Engineer: Which surface of the target, the ribosome maturation factor RimM from Bacteroidota, does this antibody Fv cover? These are the sequences, with HC and LC for the heavy and light chains, each numbered sequentially.
Target: MISLSEVVPIGQILKTHGIEGELSFQLNSEEFDFEDIPFLIFEMDGILVPFFLEEWRFKTEDSGFLKLEDVNNEKKARKFSGLTIYLQKKFFDIPETEIFGNHFFIGFQVFDKDGKLIGTIKDIDESTENVLFIIHNGEKEILIPVSEDYILHIDEKQKSIHMDLPEGLLEL
Starting Fv: VH: QVQLVQSGAEVKKPGSSVKVSCKASGYTDTNYIIHWVRQAPGQGLEWIGYILLFTDSTEYNQNFKDKATITADESTNTAYMELSSLRSEDTAFYFCARLNQESSYWGQGTTVTVSS VL: DIQLTQSPSSLSASVGDRVTMSCKSSQSLLFYYDDQNYLAWYQQKPGKAPKLLIYWASSPASGVPSRFSGSGSGTDFTLTISSLQPEDIATYYCHQRVASGTFGGGTKLEIK

In silico complex, binder last:
């Protein structure tokens, strides 16, 4: 039985490849590989479902093609397009922060110093030297600098981060 | 439109087994998972397990791992649940369901009665 | 395993009343990656299969009257009927889809 709290998003299926059921993928980190990984996990109809991994090959350091057991034609493979690839935490030998860096925090809920929910981290902007959390609260998008000076507490089990943010930052 | 039609009511002796069918019909381009749910007389809903039709992958509530076996035939779009070693406390309504993200489709229910 | 505790177990109210009922989870049902609470509310009338009312904690299913609303996040969820109607006599179940799908014990709603 696989709980959402036991998995980590490691990448995404992009599209089908060919007619035999192959899928192109993009990973969140160049340090990840599929060696010794028996299955990948995908959400289907609100349920986390394991799919046994048959074959894989990389095209770049973080992208390539993979083949899942019993997904043997393009029609079945098409159901995976755009889906997030999940892996059970127990398959990691090293801390998730070392594997994912700042991307480890994608999906964390952000709270201010008073415990008020600011939103959920949906992405990381690393295009400049000033790395930003991209936080969504409904349709509202909030950009918060990634700085240890703002971080009060990280709860990895609850996937939450408490921050002491400068006044006015949330009103921009 | 998805419809789930279950096999008819069953009366069984203790120690025997029963196999309930659940046939899906209609447009189902997003329906990959059939759930089974039990409801004893006057009781709440109790999830038994599911099957992913196109890979036959199953998951069970731990309380039912030794009681229920869920199978499927993708070519006929039919799921099955077999209950073994029936006891009087297995007397219940048994539902199959497809539980999509934004909708649900339930079979009409199958009464299984275990009586001597 | 995720435990869902519904309260009250039974509830009696008059037509037109605002009715609330609670579902509490032993673990968070909020998945941080997609910002969704994997909780649904079902209505079951006597002798019938359950009917989906609310998905993702707060989204009404197709054809559900506007008097039904869901709220809450994480571990605490509420179903509200803003103005009770005679046809709302039913048992209401919450259902989680985080770990193999379990149901709460139900809240039986009766009309005075």

Analyst: It covers a largely nonpolar patch edged with charge. The LC lies over the target's first strand, around L4, V7, V8 and P9, and reaches Y86 and the loop at I106. The HC covers the strand with M44, I47 and F51, plus the helix carrying K76 and F80. Target M1 sits between the chains. Both the structures and the effects on binding discussed here are computed, plausible guesses at best, and nothing has been measured.

Engineer: The first variant has two LC replacements, Y to W at position 32 and S to R at position 100. What do they do?

Analyst: In the baseline, LC Y32 lies against target I106, G107, F108 and K159, while LC S100 touches M1. Predicted affinity is about level, so the baseline stays. W32 keeps I106 but swaps the other contacts for V8 and P9, and R100 still meets M1. One aromatic contact set probably just replaces another.

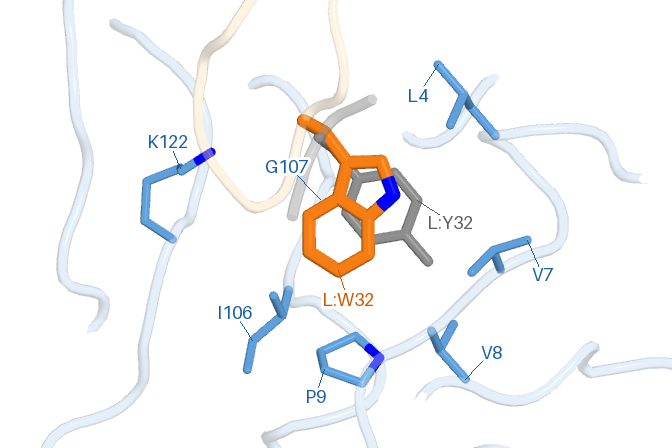
Close-up of LC Y32 (gray) replaced by W (orange), with target residues including V8, P9, I106 and G107 in blue. Here and below, any dashes link polar atoms that lie close in one sampled model; the description keeps to bonds found in a majority of the models.

Engineer: Now three HC replacements together: I to L at position 33, L to F at position 52 and F to Y at position 54.

Analyst: HC I33 touches the target's M44, D45 and I47, and L52 touches F51. F54 covers M44, F51, K76 and F80, and its backbone hydrogen-bonds to K76. The trio is predicted to destabilize the complex severely, and the baseline is kept. The model gives no trustworthy placement for the new side chains, so the contacts can't explain the loss or say which replacement causes it.

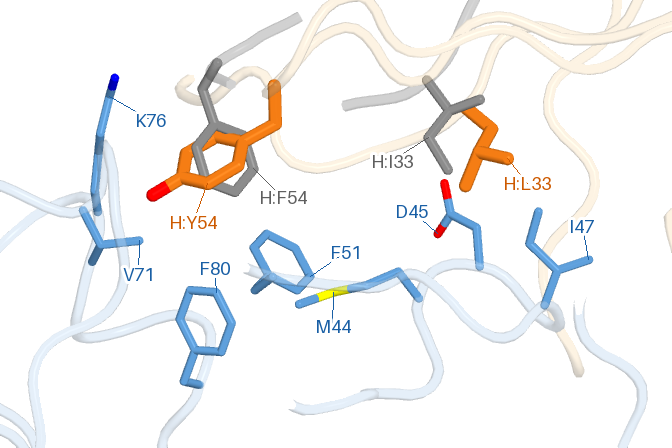
Close-up of HC I33 to L and F54 to Y, with target residues including M44, I47, F51, K76 and F80.

Engineer: What about HC I to Y at position 33 and N to R at position 100, with LC Y to H at position 32?

Analyst: HC I33 and LC Y32 have the contacts already described, and HC N100 only grazes target D45. This is another large predicted loss, and the variant is dropped. Again no reliable arrangement emerges, so the cause stays open.

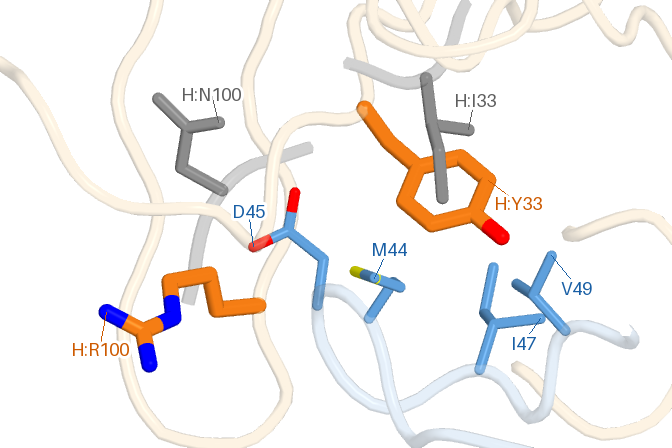
Close-up of HC I33 to Y and N100 to R, with target residues M44, D45, I47 and V49.

Engineer: Take LC position 32 alone, then, with Y to I.

Analyst: The tyrosine being removed touches I106, G107, F108 and K159 on the target. The modelled interaction gets stronger, and this variant becomes the baseline. I32 keeps all of those contacts but F108. Elsewhere, HC F54 reaches K79, HC Q101 reaches G46, and the LC R97 side chain hydrogen-bonds to the backbone of D45. A smaller nonpolar side chain may suit the surface near I106.

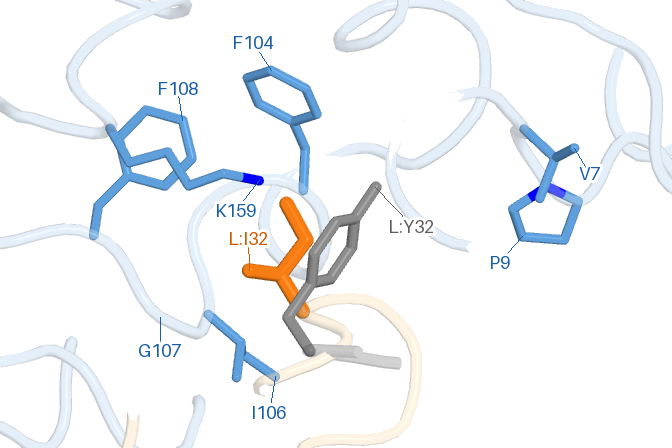
Close-up of LC Y32 to I, with target residues including I106, G107, F108 and K159.

Engineer: On that baseline, try HC Y to N at position 32, LC I to Y at position 32 and LC Y to W at position 33.

Analyst: HC Y32 only brushes target D45. LC I32 touches I106, G107 and K159, and LC Y33 touches V8 and P9 and hydrogen-bonds to E96. The prediction shows no real change, and the baseline stands. HC N32 gains hydrogen bonds to D45, through its backbone, and to K79. LC Y32 bonds to K159 and the backbone of I106, while W33 adds I106 but loses E96. New polar contacts and lost ones may roughly cancel.

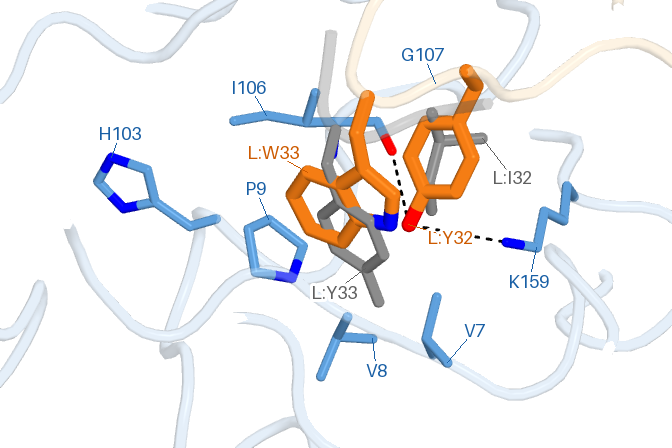
Close-up of LC I32 to Y and Y33 to W, with target residues including V8, P9, I106 and K159.

Engineer: Next, LC Y to F at position 38. That only removes a hydroxyl.

Analyst: The tyrosine rests on target L4. The replacement is computed to be unfavorable, so it isn't carried forward. F38 loses L4 and sits against E43 instead, and a purely nonpolar ring is probably a poor neighbor for that charge.

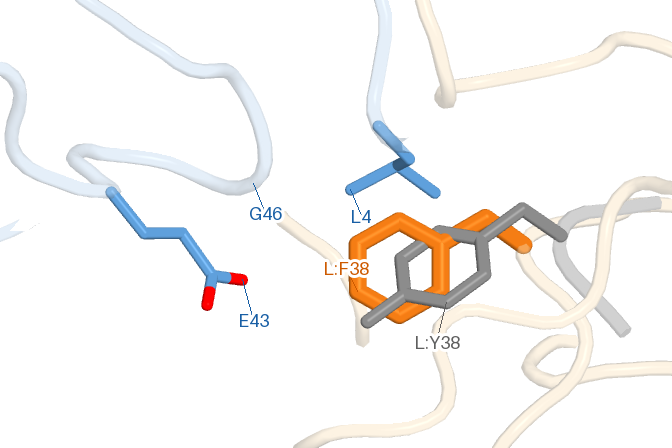
Close-up of LC Y38 to F, with target residues L4, E43 and G46.

Engineer: And HC D to N at position 29 with LC Y to N at position 33?

Analyst: HC D29 is only just in reach of target K79. LC Y33 touches V8 and P9 and bonds to E96. Predicted affinity is lower, and the baseline remains. HC N29 has no lasting contact. LC N33 keeps P9 and gains Y86, including a hydrogen bond, but gives up V8 and E96. Losing the aromatic ring may matter, though the two replacements aren't separated.

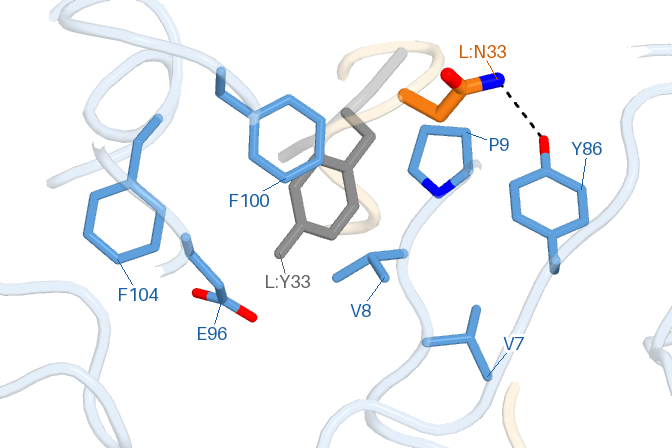
Close-up of LC Y33 to N, with target residues including V8, P9, Y86 and E96.

Engineer: How about LC G to P at position 101, where the glycine has no lasting contact with the target?

Analyst: It is a predicted gain, and the variant becomes the baseline. P101 now touches target M1, as does HC Y50. LC V98 adds a backbone hydrogen bond to S3, while LC A99 lets go of M1. The likely benefit is extra nonpolar surface against the methionine.

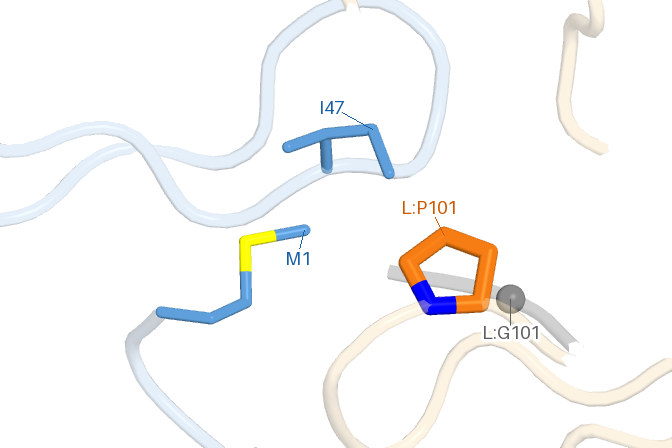
Close-up of LC G101 to P, with target residues M1 and I47.

Engineer: Now HC F to L at position 54, with LC L to F at position 30 and V to Y at position 98.

Analyst: HC F54 covers target M44, F51, K76, K79 and F80, and its backbone bonds to K76. LC L30 skims G107. LC V98 touches L4, and its backbone bonds to both L4 and S3. Together the replacements are predicted to stabilize the complex, and they form the new baseline. HC L54 keeps the K76 backbone bond, K76 and F80. LC F30 grazes I106. LC Y98 keeps L4 and its backbone pairing, adds S5 and loses the S3 bond. The larger ring at 98 might help by covering more of the first strand, but no single replacement can be credited.

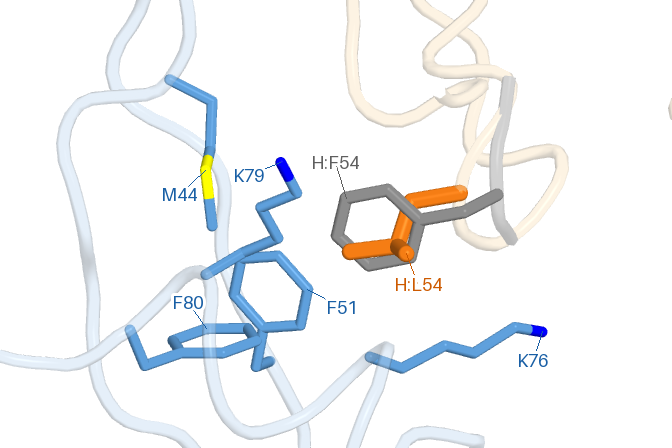
Close-up of HC F54 to L, with target residues M44, F51, K76, K79 and F80.

Engineer: Does HC Y to H at position 32 matter?

Analyst: The tyrosine makes only slight contact with target D45. The predicted interaction holds steady, and the baseline is unchanged. H32 makes the same slight contact. LC Y33 regains its bond to E96, while HC T55 loses D70. With so little touching the target here, there is probably little to lose.

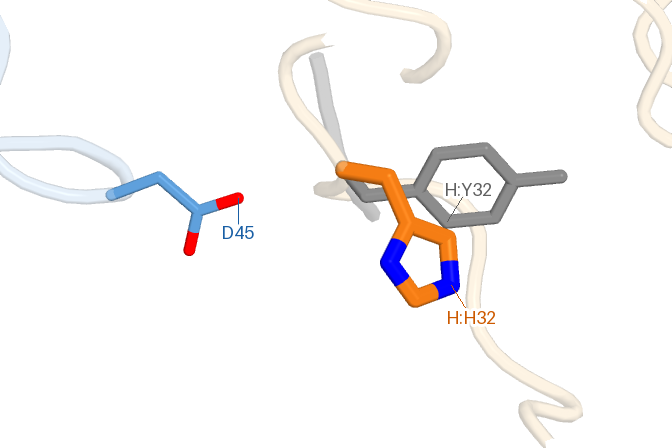
Close-up of HC Y32 to H, with target residue D45.

Engineer: Back to LC position 38, this time Y to D.

Analyst: Y38 is in contact with target L4. Predicted affinity barely moves, and the baseline is retained. D38 still meets L4. LC I32 gains G107 and LC Y33 loses F100. Keeping L4 may be enough to hold the level.

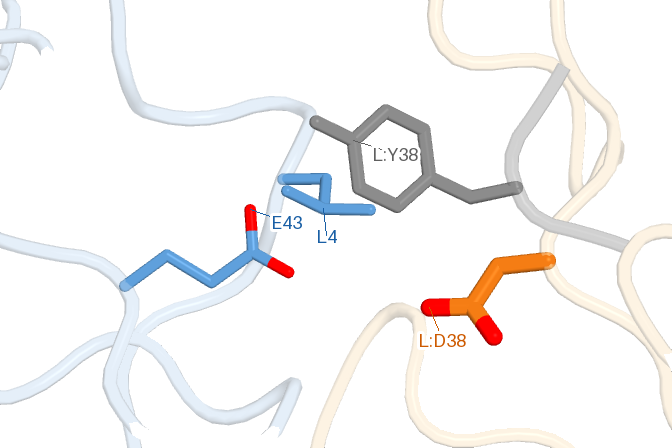
Close-up of LC Y38 to D, with target residues L4 and E43.

Engineer: What if LC position 32 becomes charged, I to K?

Analyst: I32 now lies against the target's H103, F104 and I106. The replacement is computed to be neutral, so the baseline stays put. K32 gives up those contacts for a salt bridge with E96, and HC T55 loses D70. The charge pairing probably offsets the lost nonpolar contact.

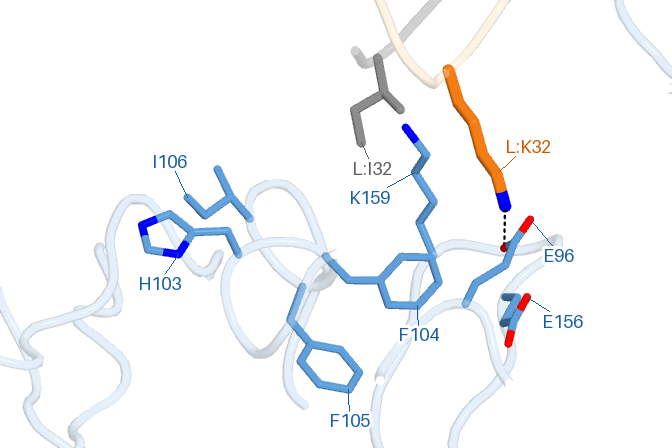
Close-up of LC I32 to K, with target residues including E96, H103, F104 and I106.

Engineer: Then LC Y to T at position 38.

Analyst: Y38 again starts on target L4. There is no clear predicted difference, and the baseline is kept. T38 also holds L4, although LC R97 loses its hydrogen bond to the D45 backbone. Even a small side chain seems adequate if it keeps L4.

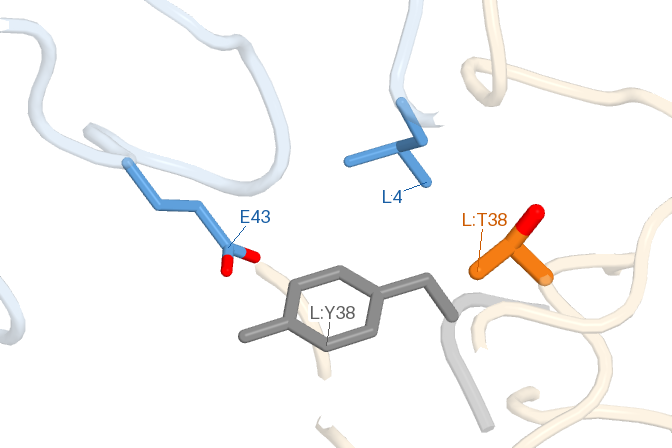
Close-up of LC Y38 to T, with target residues L4 and E43.

Engineer: Three at once: HC Y to K at position 32, HC L to I at position 99 and LC Y to L at position 33.

Analyst: Both HC residues only graze target D45. LC Y33 touches V8, P9 and F100. The modelled interaction gets weaker, and the variant is set aside. HC K32 and I99 still graze D45. LC L33 holds P9 and F100 and gains Y86, but drops V8, and LC F31 loses V7. A leucine has no aromatic ring to offer, which may contribute, but the three aren't separated.

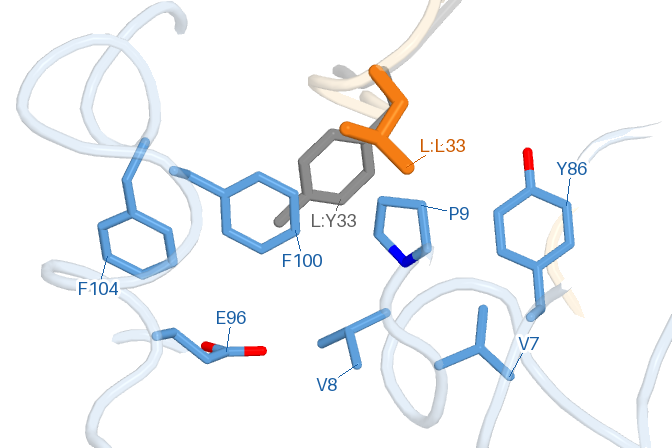
Close-up of LC Y33 to L, with target residues including V8, P9, Y86 and F100.

Engineer: Next, two LC replacements: D to K at position 34 and S to E at position 100.

Analyst: D34 has no lasting target contact, and S100 touches M1. Predicted affinity is higher, and the pair enters the baseline. K34 forms a salt bridge with target E43, while E100 stays on M1. HC W47 also reaches M1, HC L52 reaches M44, and the LC S26 backbone bonds to Q158. Swapping a negative charge for a positive one near E43 is a plausible cause, though E100 came along with it.

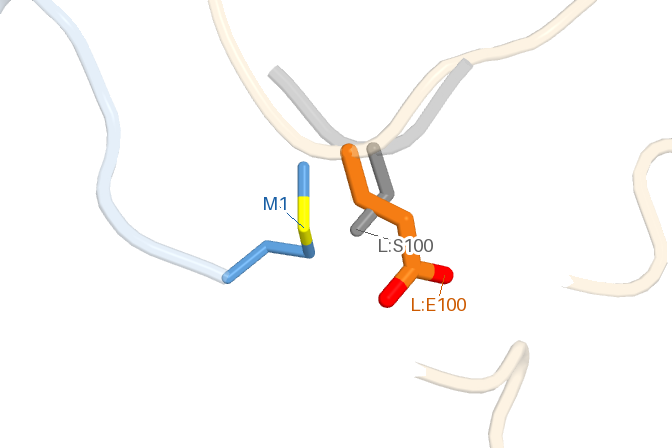
Close-up of LC S100 to E, with target residue M1.

Engineer: And LC D to N at position 35 with A to S at position 99?

Analyst: D35 has no lasting contact, and A99 touches target S3. The outcome is a predicted tie, leaving the baseline in place. N35 skims I106 and S99 keeps S3. LC I32 gains F105, but HC W47 loses M1, HC Q101 its bond to E43, and LC S26 its bond to Q158. The contacts don't explain why those losses cost nothing.

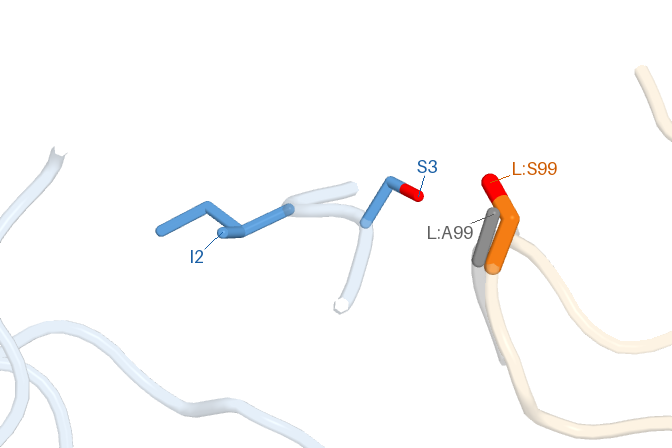
Close-up of LC A99 to S, with target residues I2 and S3.

Engineer: Last pair: HC L to V at position 54 and LC Y to W at position 98.

Analyst: HC L54 touches target K76 and F80, with its backbone bonded to K76. LC Y98 touches L4 and S5, with its backbone paired to L4. The pair is computed to be unfavorable, and the baseline survives. V54 keeps K76 and the backbone bond but loses F80. W98 keeps its contacts and adds a hydrogen bond to S5, and HC W47 loses M1. The shorter valine is a likely culprit, but the pair isn't split.

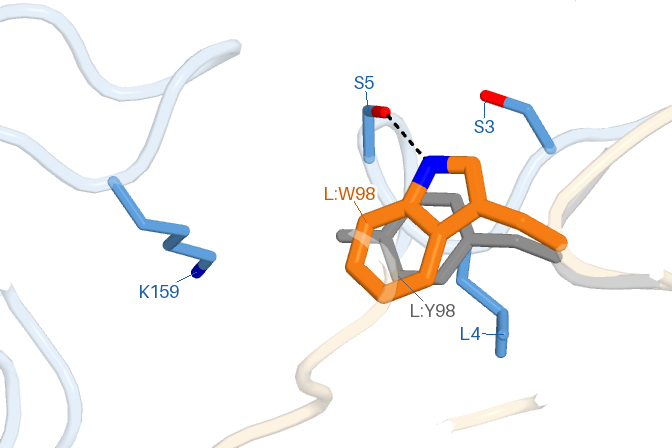
Close-up of LC Y98 to W, with target residues S3, L4, S5 and K159.

Engineer: So which design is best overall?

Analyst: The one that took in LC K34 and E100. It also carries HC L54 and LC F30, I32, Y98 and P101, and its predicted affinity is far higher than the starting design's.
Best design: VH: QVQLVQSGAEVKKPGSSVKVSCKASGYTDTNYIIHWVRQAPGQGLEWIGYILLLTDSTEYNQNFKDKATITADESTNTAYMELSSLRSEDTAFYFCARLNQESSYWGQGTTVTVSS VL: DIQLTQSPSSLSASVGDRVTMSCKSSQSLFFIYKDQNYLAWYQQKPGKAPKLLIYWASSPASGVPSRFSGSGSGTDFTLTISSLQPEDIATYYCHQRYAEPTFGGGTKLEIK

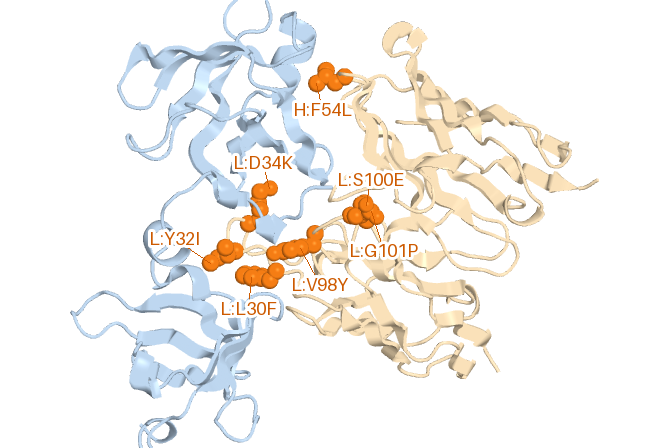
The whole final complex, target pale blue and binder pale orange, with the side chains that differ from the start as orange spheres.

Engineer: What does this target want from a binder?

Analyst: The predictions favor nonpolar cover over the first strand and its neighbors, with charge matched at the edges. At LC 33, keep an aromatic residue facing target V8 and P9: W held level, while N and L appeared only in weaker variants. At LC 38, keep contact with L4: Y, D and T manage it, F does not. LC 101 favors proline against M1, the clearest single gain besides I at LC 32. That second preference is softer, since K did as well as I, and Y came out level alongside other changes.

Near target E43, a positive side chain at LC 34 looks useful, though it was tried only with E100. Leucine at HC 54 and tyrosine at LC 98 look like good partners for K76 and F80, and for L4 and S5, but neither was tested alone. HC 32 tolerates H, and probably N. Avoid disturbing HC 33 and its neighbors without separate tests: both variants that changed I33 collapsed in the predictions, always with other replacements present.